Interface mutations in a minibinder against a bacterial HIT family protein

Target sequence: MNIYEDNFCYIKLNDSNIPWLIIYAKEKQKELSDNIQVSKHIFNLAIFIEKEMIDFFKPTKINHASFANYLTQAHWHIMARFSDDGFYPECMWGKKQSDILKDYTKNIDEFCNILKEKLKTFSQTSPQ

Starting minibinder, 64 residues: MKLSTDELFDRVMEAIIEARERVESSEDPDEEVVFLIGKGGEIVESDEDQKSSDFDFIIIEYRR

In silico complex, binder last:
Amino acid sequence: MNIYEDNFCYIKLNDSNIPWLIIYAKEKQKELSDNIQVSKHIFNLAIFIEKEMIDFFKPTKINHASFANYLTQAHWHIMARFSDDGFYPECMWGKKQSDILKDYTKNIDEFCNILKEKLKTFSQTSPQ
Amino acid sequence: MKLSTDELFDRVMEAIIEARERVESSEDPDEEVVFLIGKGGEIVESDEDQKSSDFDFIIIEYRR
């Protein structure tokens, strides 16, 4: 599901037990380092989303990740982490710490709707 | 002490570029580089003693 799209990137919700969004650079970007202006835009979006996740979910910590692969599409991960999310203190790609993964996405649709509304003005107004 | 968003962006891009260069120059097809970055600007290359959840940004590069 696309939460947001502009000329440079789009955002999808990843299927997980935690709130987890992925920002994809549009197909002209293989790595975030290949276009600094686009990457800076994506980074600013990620920091904005981090603040919204903190306010809504009250997580233990926000993790950001850049994960390069052979798909040749740059993307950026933003994850709301909780001490009992099943992987903490490891990253979500690390060693599972529990067979029980508490679900923190009960209100994810509400969050995504709020975020969609707030992001409508993001590309029109620079951060102060 | 937190860095500004622009300063954090620069630190993160430095890590991505370094990791990519190391992976691309490696003769090991399984080369992987992981950097962990804190909002204070600290960059640590990951090993078994570092917990990723203690940092804010995780950079993972694999050989292409």

The site combines a helical face of the target (Leu32 to Glu50), a strand (Lys61 to Ala68) with nearby Trp76, and a loop around Pro89. The binder's first helix lies against the helical face, while its third strand pairs with the target strand. Structures and effects on binding are all computed, and none has been measured. Each candidate mutates the incumbent, the best binder so far, and is compared with it.

F9Y+F57H+E61Q+R64V is computed to be unfavorable. In the binder helix, Tyr9 keeps its packing and adds hydrogen bonds to target Ile36 and Ser39. In the strand, however, His57 loses the phenylalanine's packing on target Phe43, His64 and Trp76, and the backbone pairing shifts. A polar ring may suit this aromatic patch poorly, although the mutations are not separated.

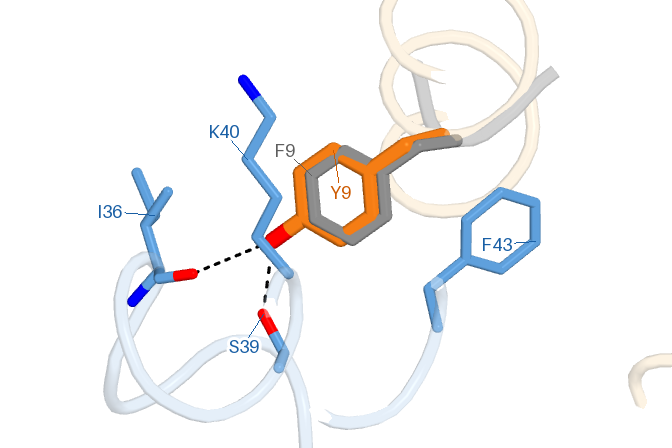
F9Y beside target Ile36, Ser39, Lys40 and Phe43, with the old side chain gray, the new one orange and target residues blue. In every panel, a dashed line is a polar contact in that particular model; the text counts only contacts that most of the models share.

K51L is computed to be about neutral, so the incumbent stays. The binder's loop lysine rests on target Pro89, whereas leucine only grazes Glu90, suggesting that the original contact contributes little.

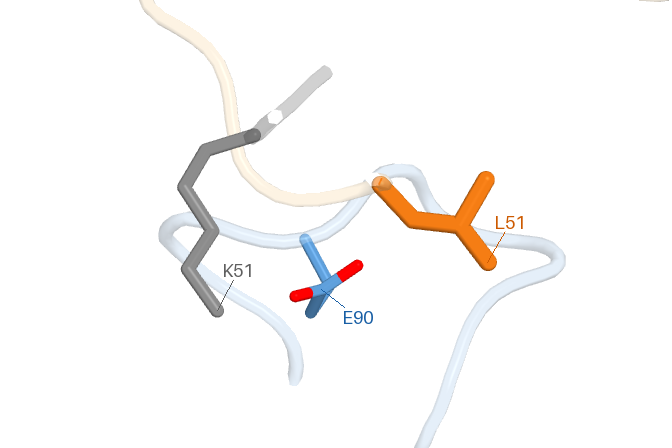
K51L near target Glu90, with the old binder laid onto the new pose.

D6R+F9L+V12A+R64D is computed to be strongly unfavorable and yields no reliable pose. It removes binder Asp6, the salt-bridge partner of target Lys40, and shrinks two helix residues that cover target Ile36, Phe43 and Trp76. Charge repulsion and poorer filling may both contribute.

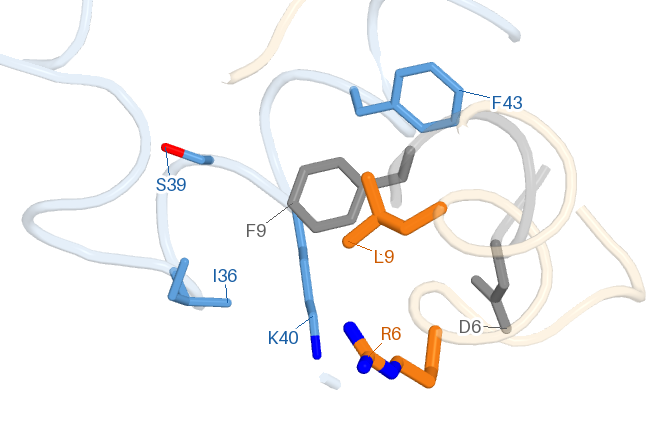
F9L and D6R with target Ile36, Ser39, Lys40 and Phe43.

For K39R+D56W+I60Y+Y62L, the computed effect is unfavorable. Binder Arg39 preserves the salt bridge to target Glu50. Trp56 in the strand trades a salt bridge with target Lys61 for packing on Phe43, Ile47 and His64, while binder Phe57 leaves Phe43 and position 62 leaves target Phe67. The added bulk may displace useful contacts.

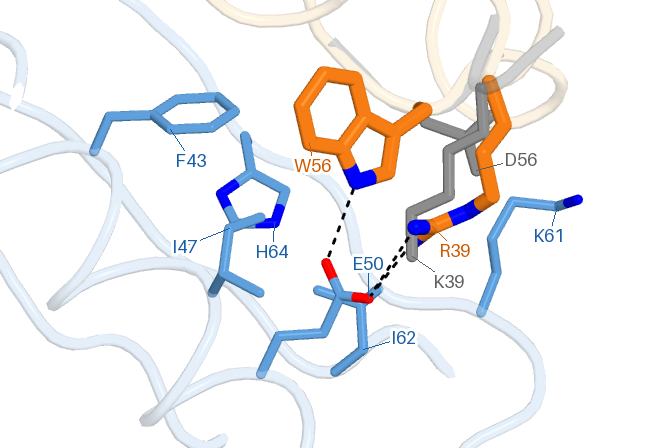
D56W and K39R with target Phe43, Ile47, Glu50, Lys61 and His64.

D6R+D54P is computed to be unfavorable. Binder Arg6 puts a positive charge beside target Lys40, where aspartate forms a salt bridge. Pro54 makes no steady contact, and neighboring Ser53 loses part of its hold on the target loop. Either repulsion or a stiffened binder loop could be responsible.

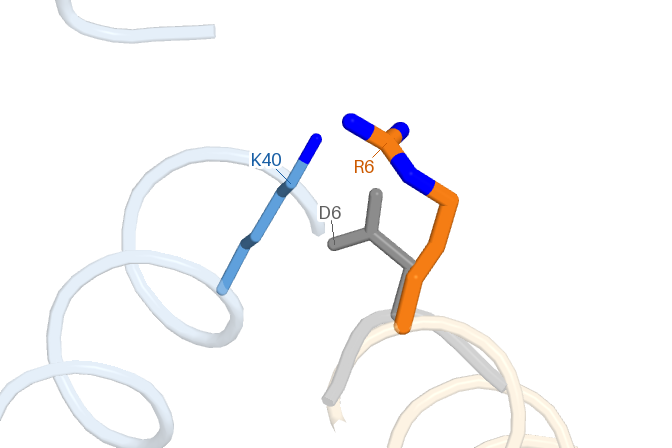
D6R beside target Lys40.

T5I+S53W leaves the computed outcome essentially unchanged and is not retained. Binder Ile5 extends the helix's packing from target Phe43 to Ile47, but Trp53 gives up the serine's hydrogen bonds to target Pro89. A gain and a loss may cancel.

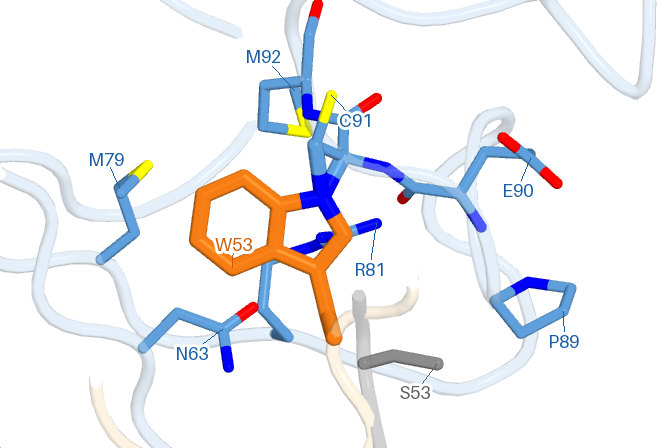
S53W near target Asn63, Arg81, Pro89 and Cys91.

With R20V+K39A+K51R+E61P, the change is computed to be strongly unfavorable, and no pose is dependable. The binder loses the side chains that form salt bridges with target Asp34 (Arg20) and Glu50 (Lys39). Proline, which lacks a backbone amide hydrogen, may also distort the pairing strand.

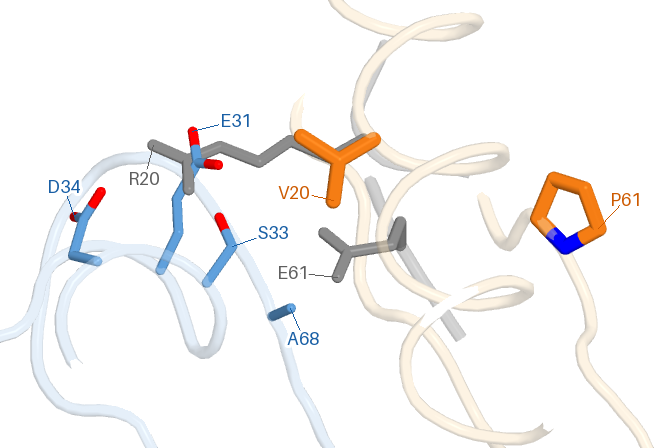
R20V and E61P with target Glu31, Ser33, Asp34 and Ala68.

T5L+K39L is computed to be very unfavorable, with no trustworthy pose. Leucine replaces both the helix threonine that touches target Phe43 and the loop lysine paired with Glu50. Since isoleucine at position 5 was tolerated in another pair, the lost charge is the likelier cause, though this is not isolated.

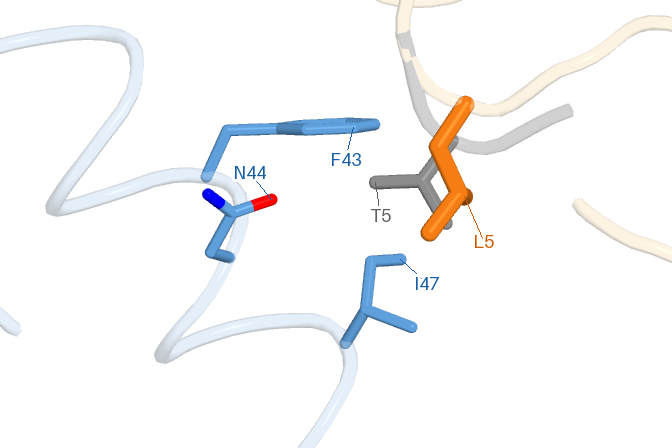
T5L with target Phe43, Asn44 and Ile47.

I16V makes no appreciable computed difference, and the incumbent stands. Valine still packs on target Leu32, so this helix position can apparently spare a carbon.

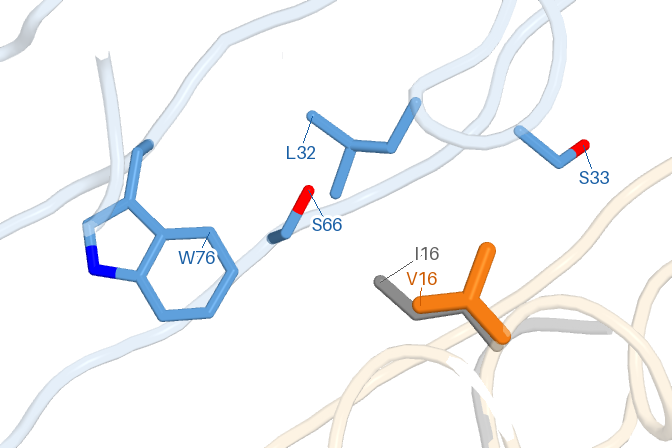
I16V with target Leu32, Ser33, Ser66 and Trp76.

E61D is computed to be favorable and becomes the incumbent. The binder's strand glutamate lies near the like-charged target Glu31, whereas the shorter aspartate packs on Ala68. Binder Arg20 switches its salt bridge from target Asp34 to Glu31. Drawing the carboxylate back probably eases repulsion and frees Glu31 for pairing.

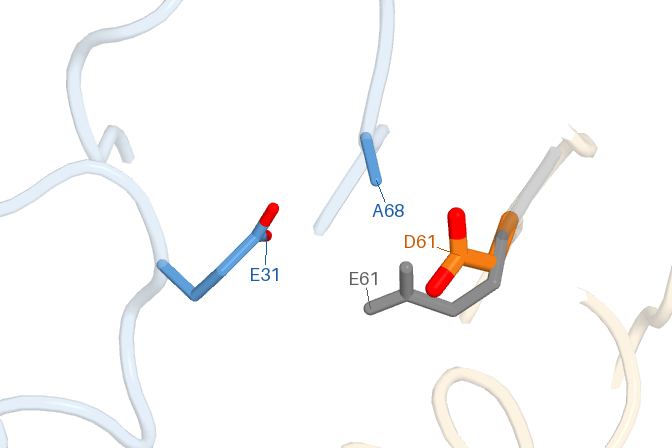
E61D with target Glu31 and Ala68.

The computed effect of L8M is unfavorable. Both side chains pack on target Phe43 from the binder helix, so the contacts do not explain the result. Methionine's greater flexibility is one possible cost.

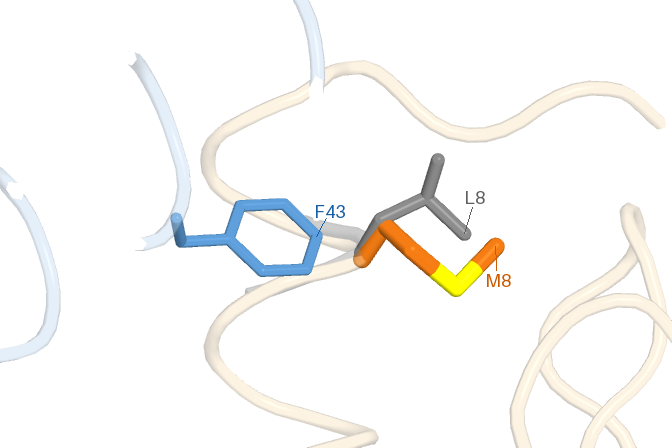
L8M beside target Phe43.

R64I is computed to be unfavorable. In the incumbent, the binder's terminal arginine forms a salt bridge with target Glu31 and a hydrogen bond to the Asn69 backbone. Isoleucine packs on target Asn69, Tyr70 and Leu71 instead, which seemingly does not repay the lost polar contacts.

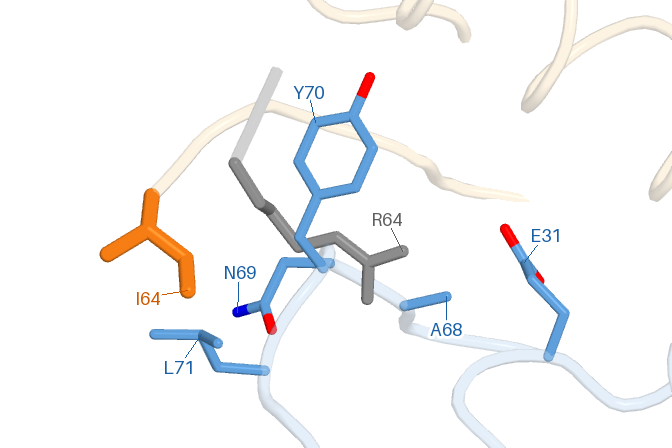
R64I with target Glu31, Ala68, Asn69, Tyr70 and Leu71.

F57L+D61M proves strongly unfavorable in the computation. Binder Leu57 still touches target His64 and Trp76 but no longer reaches Phe43, and binder Val12 loses Phe43 too. Met61 packs on target Glu31, whose salt bridge with binder Arg20 disappears. Both the aromatic cluster and the charge pairing appear disturbed.

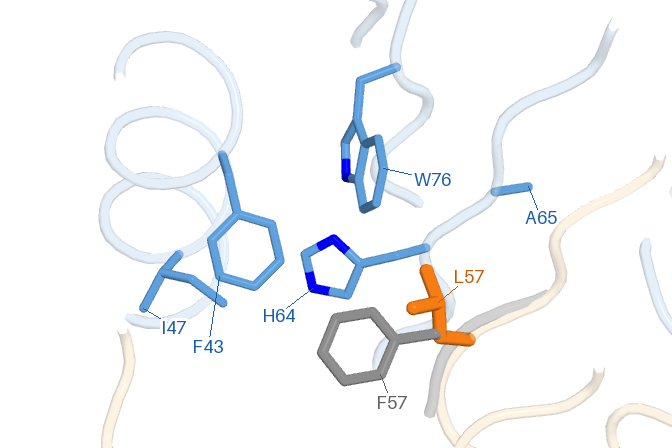
F57L with target Phe43, Ile47, His64, Ala65 and Trp76.

M13P+I16L is computed to be highly unfavorable and gives no credible pose. In the incumbent, these binder residues cover target Leu32, Ser33, Ile36 and Ser66. A mid-helix proline interrupts backbone hydrogen bonding, making it the more probable culprit.

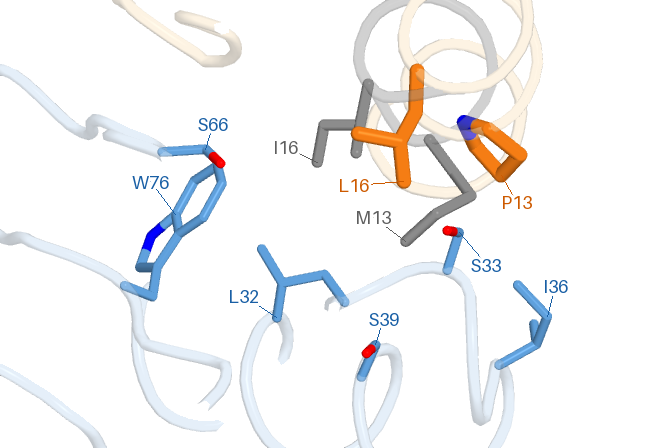
M13P and I16L near target Leu32, Ser33, Ile36 and Ser66, with the variant laid onto the earlier design's pose.

For L8K+M13V+R20E+I58V, the computed outcome is strongly unfavorable, without a reliable pose. The binder gains a charge against target Phe43, a shorter side chain by Ile36, and an acid in place of Glu31's arginine partner. Its strand also loses some bulk by target Asn63. The individual costs cannot be separated.

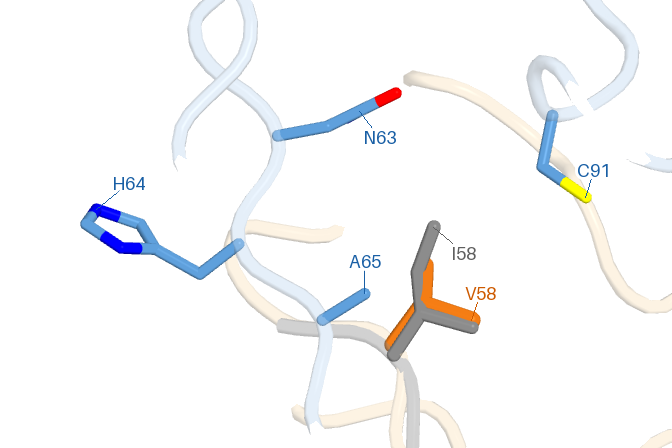
I58V with target Asn63, His64, Ala65 and Cys91.

S53G+Y62R is computed to be favorable and is carried forward. Binder Gly53 gives up packing on the target loop but keeps its backbone bond to Pro89 and adds one to Asn63, perhaps through glycine's conformational freedom. Arg62 retains packing on target Phe67 and gains a backbone bond to Ala68. Binder Arg64 loses its polar contacts, so these are evidently not indispensable.

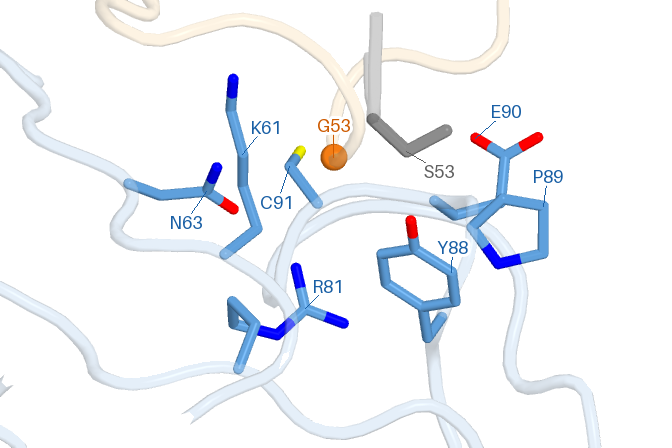
S53G near target Asn63, Tyr88, Pro89 and Cys91.

S46A+D54L+F55Y+R63K is computed to be favorable and replaces the incumbent. Binder Leu54 exchanges the aspartate's hydrogen bond to target Tyr88 for packing on Tyr88 and Pro89, while binder Lys51 takes over from Ser52 at target Cys91. Contacts at the other mutated positions are unchanged. A nonpolar side chain against two rings is a plausible, but not isolated, source of the gain.

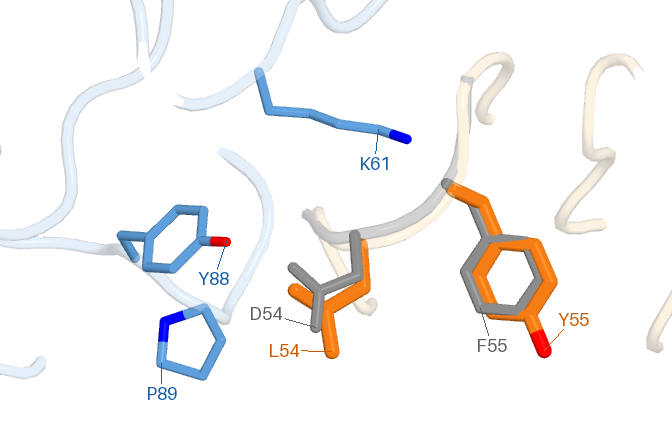
D54L and F55Y with target Lys61, Tyr88 and Pro89.

This candidate is the best overall, carrying S46A+S53G+D54L+F55Y+E61D+Y62R+R63K. Its modelled interface is confident, and it is predicted to bind far better than the starting design.

Final sequence: MKLSTDELFDRVMEAIIEARERVESSEDPDEEVVFLIGKGGEIVEADEDQKSGLYDFIIIDRKR

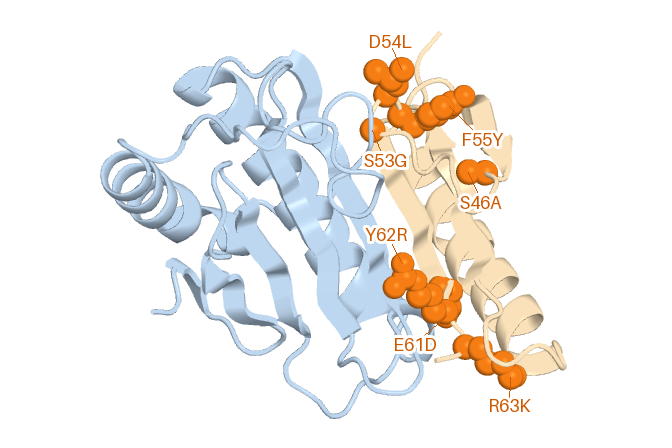
The final complex, with the target pale blue, the binder pale orange and side chains that differ from the start as orange spheres.

The predictions favor an unbroken binder helix with nonpolar Leu8, Phe9, Val12, Met13 and Ile or Val16 covering target Leu32, Ile36, Phe43 and Trp76. Beside it, they favor a strand paired with target His64, Ser66 and Ala68, with binder Phe57 filling the aromatic patch. The preferred charges are complementary: binder Asp6 and Asp56 meet target Lys40 and Lys61, while binder Arg20 and Lys39 meet target Glu31 and Glu50. At binder position 61, short aspartate is preferred to glutamate. Gly53 and Leu54 against the target loop, and Arg62 on target Phe67, belong to favorable combinations, though none is tested alone.

The predictions argue against proline in the contacting helix or strand, like charges near target Glu31 or Lys40, smaller or polar replacements for binder Phe57, and trading salt bridges for hydrophobic bulk. Most of these cautions rest on combined mutations.